Student: A tyrosine at the end of a target helix sits amid several binder side chains. Which proteins are these?

Tutor: The target is a bacterial DUF3592 domain-containing protein, or possibly one domain of it. All structures and binding outcomes here are model predictions, not laboratory measurements.

Student: Here is the target: MRLKNYIIIAVLIYGGVAGVRLGTPYIRNKIFSHEMGIQAHLMNYGTVIRARNRLLDSARGYKVPVNGDNLVVVKDEERGLIRVEAKYSMTVTVPFGLYSYTWYFHPVVLEKIPPKPQRSF

And the starting minibinder, 93 residues with two long helices: RIIIIIIAIDFAEDIIEFLEFIFVDIVYKFFKRRIYREDERRRRRYDRDDEERFRYLERRVRRYRRRIRRYLRYLREILRPILISIIIIIIIA

Tutor: Each round changes the parent sequence, the best binder so far, and only a predicted improvement replaces it. Changed residues are always the binder's, and the partners they touch are the target's.

Student: The first round is Leu57Glu. The leucine rests against target Leu42 and Tyr45.

Tutor: This is predicted to diminish binding, and no reliable bound structure emerges. A carboxylate probably pays too much to shed its water against that hydrophobic patch.

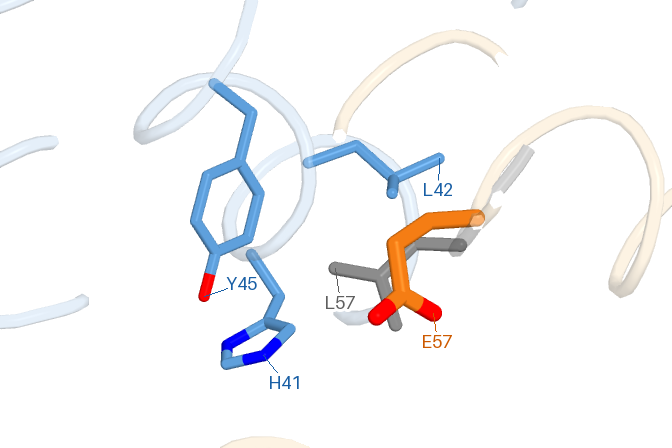
Leu57Glu near His41, Leu42 and Tyr45, with the old side chain gray, the new one orange and target residues blue. Dashes in these pictures mark polar contacts in a single prediction; the discussion ignores those that don't recur across predictions.

Student: What about Arg43Gln? The arginine hydrogen-bonds to Tyr45 and lies against Pro114.

Tutor: Predicted binding holds steady. Glutamine finds no lasting partner, so those contacts seem dispensable.

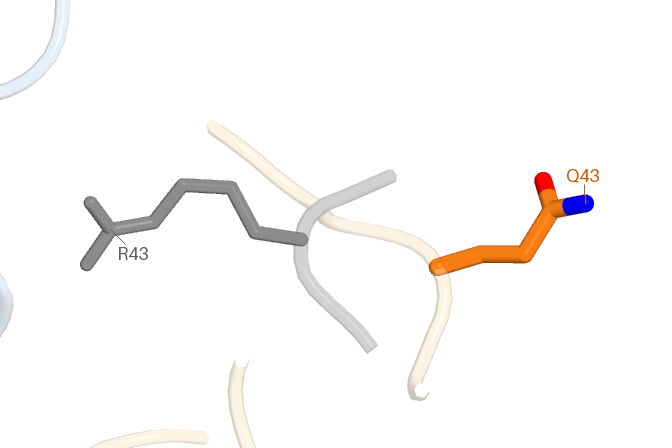
Arg43Gln, with the old binder overlaid on the new pose and no target residue close enough to draw.

Student: Next is Phe18Leu/Phe21Trp. Phe18 covers Val20, Gly23 and Thr24; Phe21 covers Thr24, Ile27, Arg28 and Ile31.

Tutor: This variant is predicted to bind more weakly. Leucine keeps only Val20, tryptophan trades Thr24 for Tyr62, and binder Phe11 loses Pro95. Poorer coverage of the target helix may explain it, though either change could be responsible.

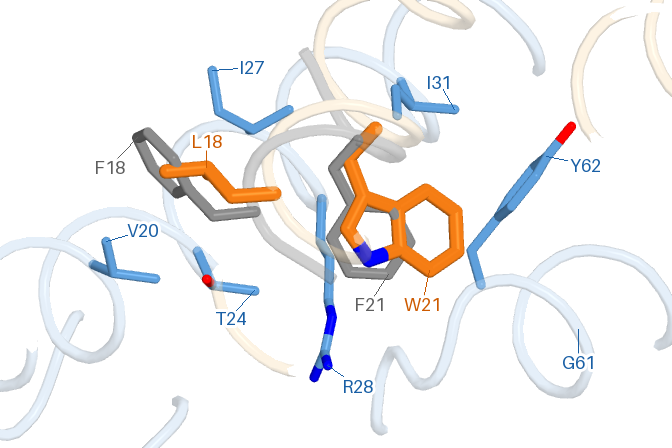
Phe18Leu/Phe21Trp with Val20, Thr24, Ile27, Arg28, Ile31 and Tyr62.

Student: And Asp25Ser/Arg48Gln? Asp25 forms a salt bridge with Lys30 and a hydrogen bond with His34, while Arg48 grazes Arg119.

Tutor: Expected affinity is about the same. Serine only brushes its neighbors and glutamine has no stable contact, suggesting the salt bridge contributes little.

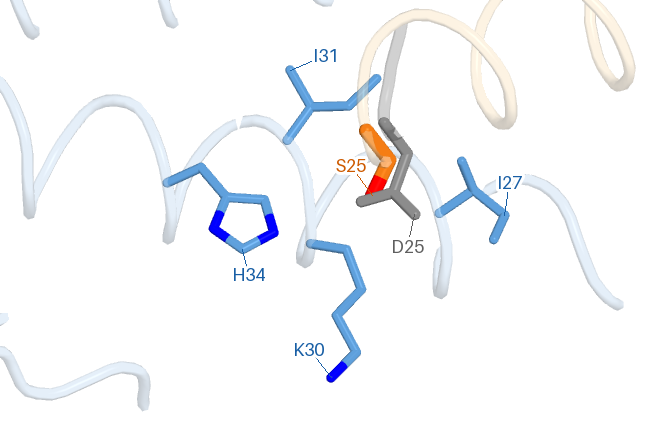
Asp25Ser with Ile27, Lys30, Ile31 and His34.

Student: Tyr28Met replaces a residue that contacts Ile31 and His34 and hydrogen-bonds to Glu35 and Tyr62.

Tutor: It is predicted to boost binding and becomes the parent sequence. Methionine lies against His34 and Glu35, and binder Lys29 now reaches His34. A flexible nonpolar chain may fit well enough to outweigh the lost hydrogen bonds.

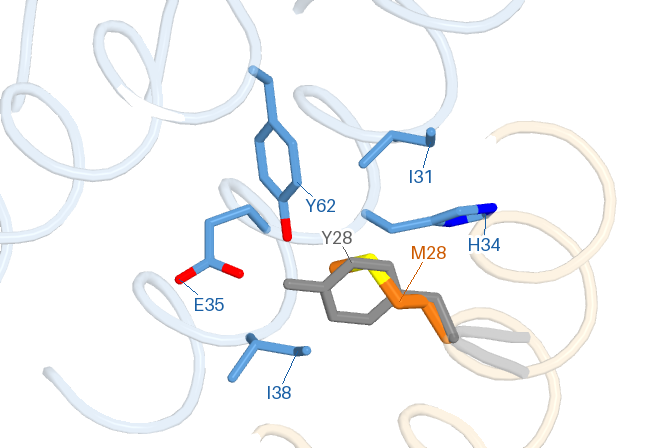
Tyr28Met with Ile31, His34, Glu35, Ile38 and Tyr62.

Student: Then Phe21Tyr/Tyr46Gln/Arg53Lys? Phe21 sits on the helix around Ile27, Tyr46 skims Pro117, and Arg53 leans on Tyr45.

Tutor: The prediction hardly moves. Tyrosine and lysine preserve the old contacts, and glutamine gives up only a marginal one.

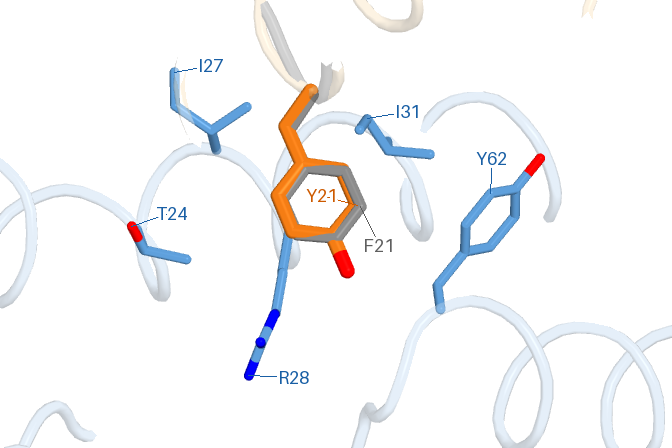
Phe21Tyr with Thr24, Ile27, Arg28, Ile31 and Tyr62.

Student: Phe11Tyr adds a hydroxyl to a ring nestled among Ile13, Val17, Pro95 and Phe96.

Tutor: That is expected to reduce affinity. Tyrosine keeps Ile13 and Val17 but loses Pro95 and Phe96. This nonpolar pocket probably accommodates the hydroxyl poorly.

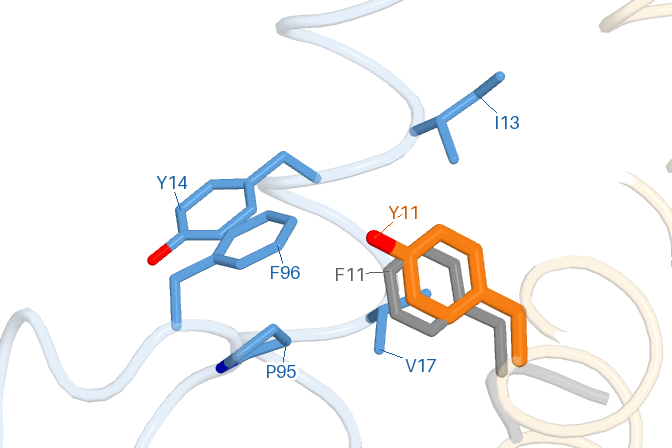
Phe11Tyr with Ile13, Tyr14, Val17, Pro95 and Phe96.

Student: What of Arg1Ser, where the arginine has no regular partner?

Tutor: The variant is predicted to bind more tightly and is the new parent sequence. Serine has no partner either, so the contacts don't explain the gain.

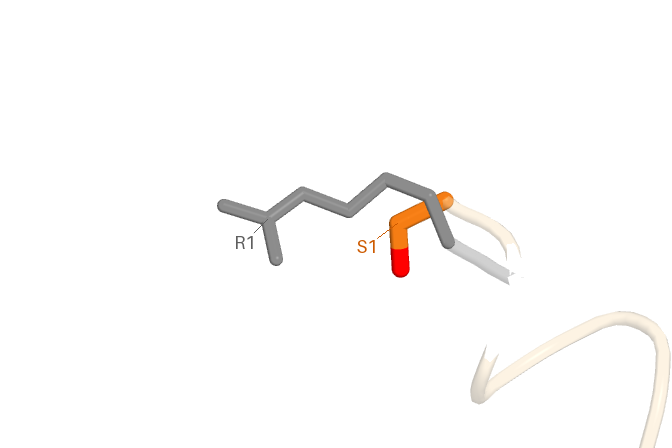
Arg1Ser, with no target residue close enough to draw.

Student: Now Asp14Glu/Arg65Gln/Ala93Leu. Asp14 pairs with Arg21, Arg65 pairs with Glu35 while close to the like-charged Arg54, and Ala93 grazes Tyr6.

Tutor: Together they are predicted to diminish binding sharply. Glutamate retains Arg21, glutamine hydrogen-bonds to Arg54 but gives up Glu35, and leucine has no lasting contact. Binder Phe11 also loses Pro95. The broken salt bridge is a plausible cause, but no round isolates it.

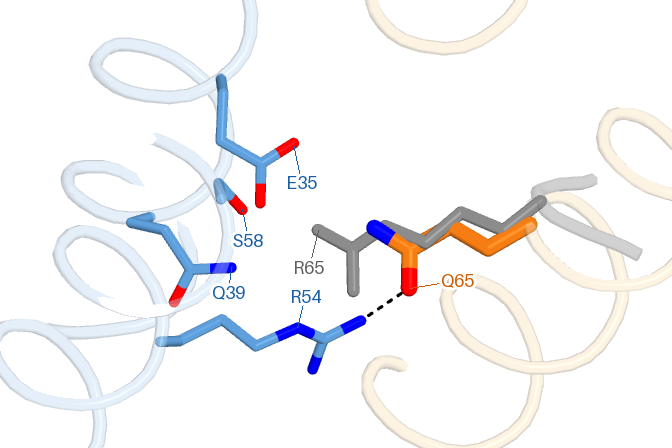
Arg65Gln with Glu35, Gln39, Arg54 and Ser58.

Student: And Asp10Gly/Ile15Arg/Met28Asp? Asp10 pairs with Arg21, Ile15 brushes Val17 and Val20, and Met28 rests on His34 and Glu35.

Tutor: This is predicted to bind far more weakly, with no trustworthy docked arrangement. Glycine may destabilize the helix, arginine brings charge near two valines, and aspartate could repel Glu35; their effects cannot be separated.

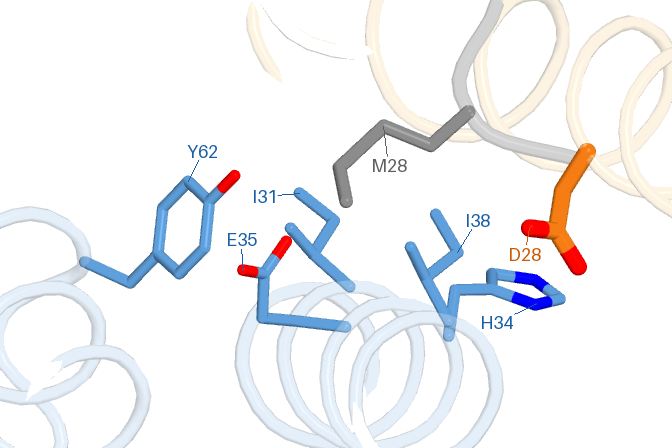
Met28Asp with Ile31, His34, Glu35, Ile38 and Tyr62.

Student: Ile35Phe enlarges a residue that only just reaches His41.

Tutor: Predicted binding stays level, so the change is not kept. The ring meets His41 and Leu42, but binder Tyr36 loses a hydrogen bond to Glu111, perhaps offsetting that.

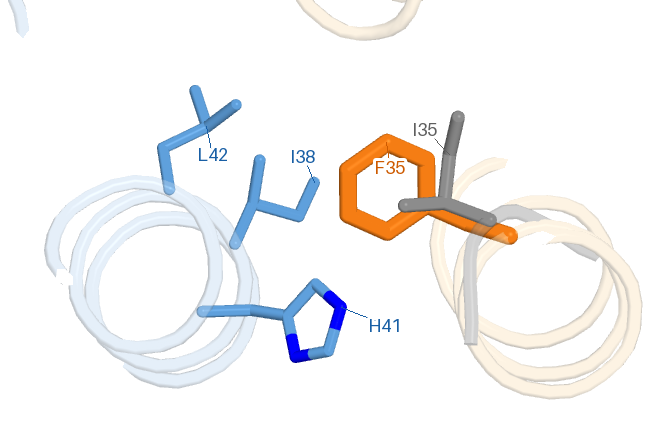
Ile35Phe with Ile38, His41 and Leu42.

Student: How about Phe21Met/Phe54Ile? Phe21 spans Thr24, Ile27, Arg28 and Ile31, and Phe54 touches Leu42, Tyr45, Gly46 and Arg50.

Tutor: There is little difference in expected affinity. Methionine keeps the same partners, and isoleucine keeps Tyr45 and Arg50. Neither position appears to need a ring.

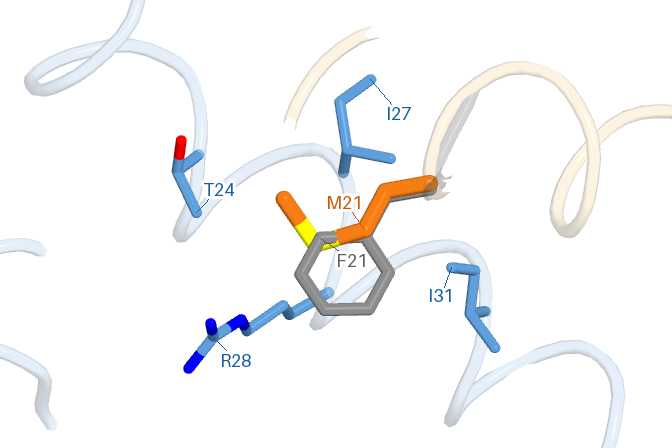
Phe21Met with Thr24, Ile27, Arg28 and Ile31.

Student: Next, Phe11Trp/Ile22Phe/Leu57Asp. Phe11 contacts Ile13, Val17 and Pro95, Ile22 contacts Ile27, and Leu57 contacts Leu42 and Tyr45.

Tutor: The combination is expected to reduce affinity. Tryptophan keeps its pocket and adds Phe96, but Phe22 scarcely reaches Ile27 and Asp57 loses Tyr45. The aspartate is a likely culprit, given the glutamate result there, though the others may contribute.

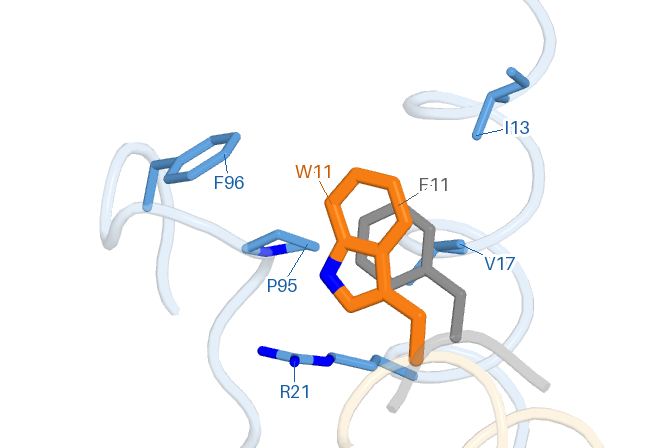
Phe11Trp with Ile13, Val17, Arg21, Pro95 and Phe96.

Student: Does Ile3Leu matter? The isoleucine has no consistent target contact.

Tutor: Binding is predicted to be much the same. Leucine likewise stays off the interface.

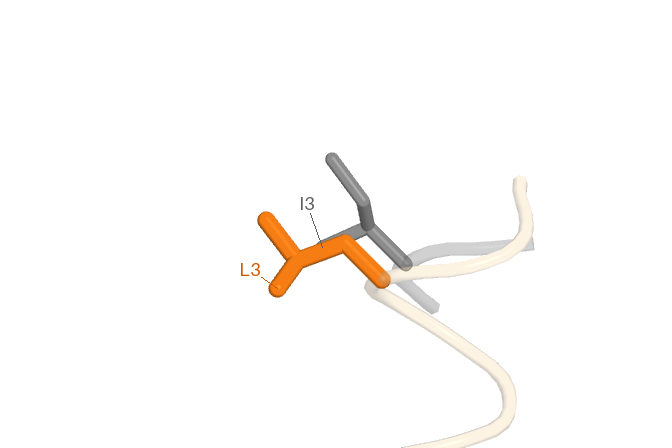
Ile3Leu, with no target residue close enough to draw.

Student: And Arg53Lys by itself, replacing the arginine beside Tyr45?

Tutor: Predicted affinity is essentially unchanged. Lysine offers Tyr45 a similar long, positively charged chain.

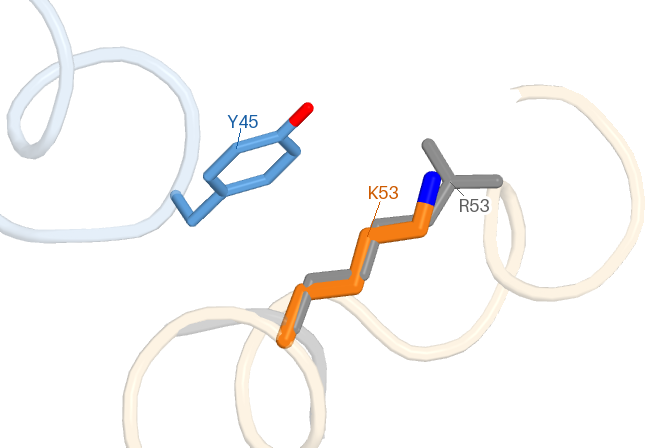
Arg53Lys with Tyr45.

Student: What about Asp25Asn/Arg43Ile/Ile91Trp? Asp25 engages Lys30 and His34, Arg43 engages Tyr45 and Pro114, and Ile91 skims Tyr6.

Tutor: The model gives comparable binding. Asparagine keeps the His34 hydrogen bond and meets Ile31, isoleucine shifts to Pro117, and tryptophan still only skims Tyr6. Again, the charges at binder positions 25 and 43 look optional.

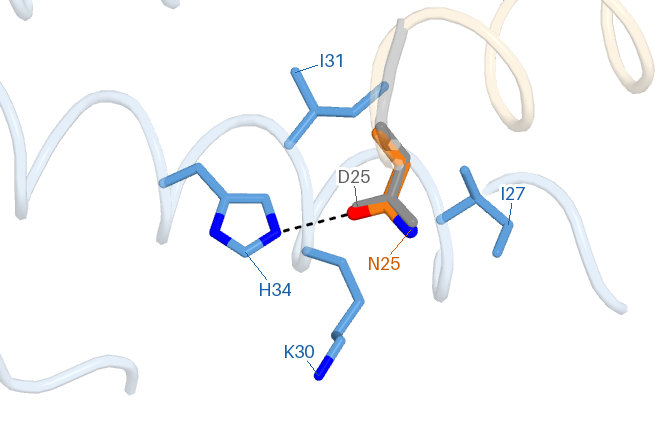
Asp25Asn with Ile27, Lys30, Ile31 and His34.

Student: Now Ile35Phe/Arg53Gln, with Ile35 just reaching His41 and Arg53 against Tyr45.

Tutor: The pair is expected to enhance affinity and becomes the parent sequence. Phenylalanine covers His41 and Leu42, while glutamine stays on Tyr45. Ile35Phe alone was neutral, so glutamine matters, at least in its company. Removing positive charge in the region of target Arg50 may help.

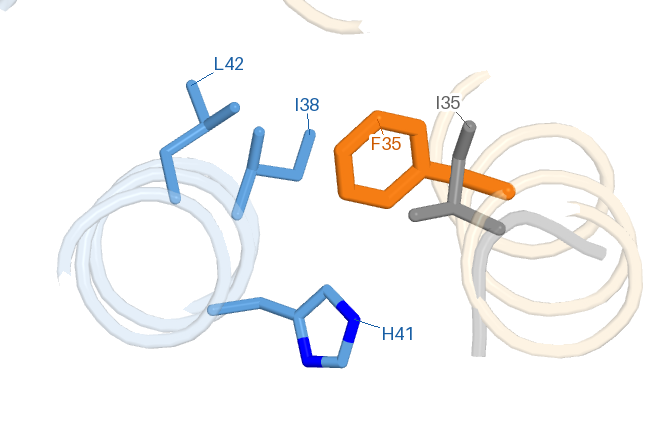
Ile35Phe with Ile38, His41 and Leu42.

Student: And Phe54His/Ala93Val? Phe54 lies over Leu42, Tyr45, Gly46 and Arg50, and Ala93 brushes Tyr6.

Tutor: Predicted binding is similar. Histidine loses Leu42 but hydrogen-bonds to Arg50, possibly an even trade, and valine still hardly meets Tyr6.

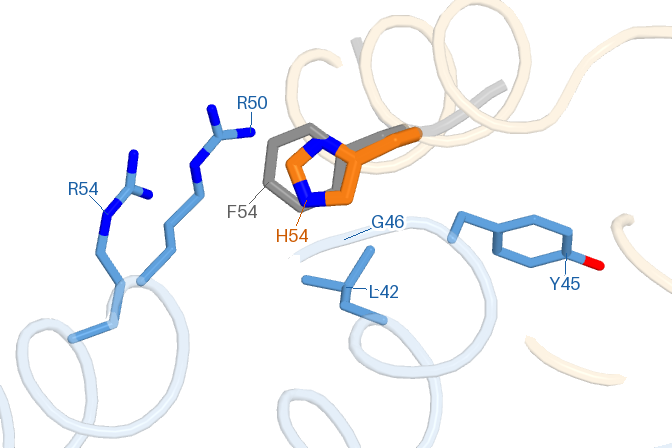
Phe54His with Leu42, Tyr45, Gly46, Arg50 and Arg54.

Student: Then Asp10Gln/Phe21Leu/Tyr36Ile? Asp10 pairs with Arg21, Phe21 sits around Ile27, and Tyr36 contacts His41 and hydrogen-bonds to the Gly37 backbone.

Tutor: These are predicted to boost binding and are kept. Glutamine only grazes Arg21, leucine retains phenylalanine's partners, and isoleucine keeps His41. Binder Asp14, Asp25 and Met28 gain contacts with Val17, Ile31 and Tyr62 respectively. The helices may settle more snugly, but no single change can take the credit.

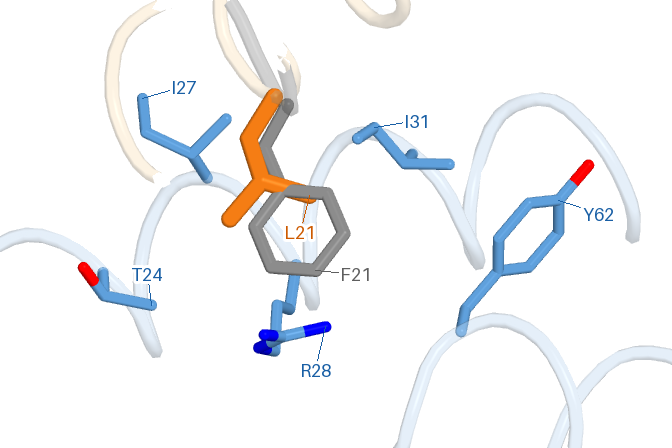
Phe21Leu with Thr24, Ile27, Arg28, Ile31 and Tyr62.

Student: Which design is best overall?

Tutor: That last one, carrying Arg1Ser/Asp10Gln/Phe21Leu/Tyr28Met/Ile35Phe/Tyr36Ile/Arg53Gln. It is predicted to bind far more tightly than the start, with a confidently modelled interface.

Its sequence is: SIIIIIIAIQFAEDIIEFLELIFVDIVMKFFKRRFIREDERRRRRYDRDDEEQFRYLERRVRRYRRRIRRYLRYLREILRPILISIIIIIIIA

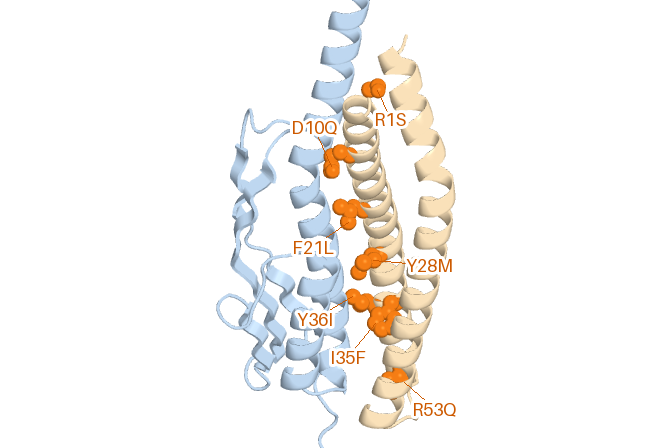
The final complex, with the target pale blue, the binder pale orange and side chains that differ from the start as orange spheres.

Student: So what does this target want from a binder?

Tutor: The predictions favor a long, mostly nonpolar stripe. Binder Phe11 fills the pocket of target Ile13, Val17, Pro95 and Phe96, and Phe18 covers Val20 through Thr24. Position 21 accepts leucine, methionine or a six-membered ring against Ile27 and Ile31, while position 28 prefers methionine to tyrosine beside His34 and Glu35. Around target Leu42 and Tyr45, they favor binder Leu57, with Phe35 and Gln53 together.

The best design also keeps salt bridges from binder Asp14, Glu17 and Arg65 to target Arg21, Arg28 and Glu35 respectively, though none is tested alone. Binder positions 25, 43 and 54 are tolerant. The predictions argue against an acid at 57 or tyrosine at 11 and, less certainly because they come in combinations, against aspartate at 28, glutamine at 65, or leucine at 18 with tryptophan at 21.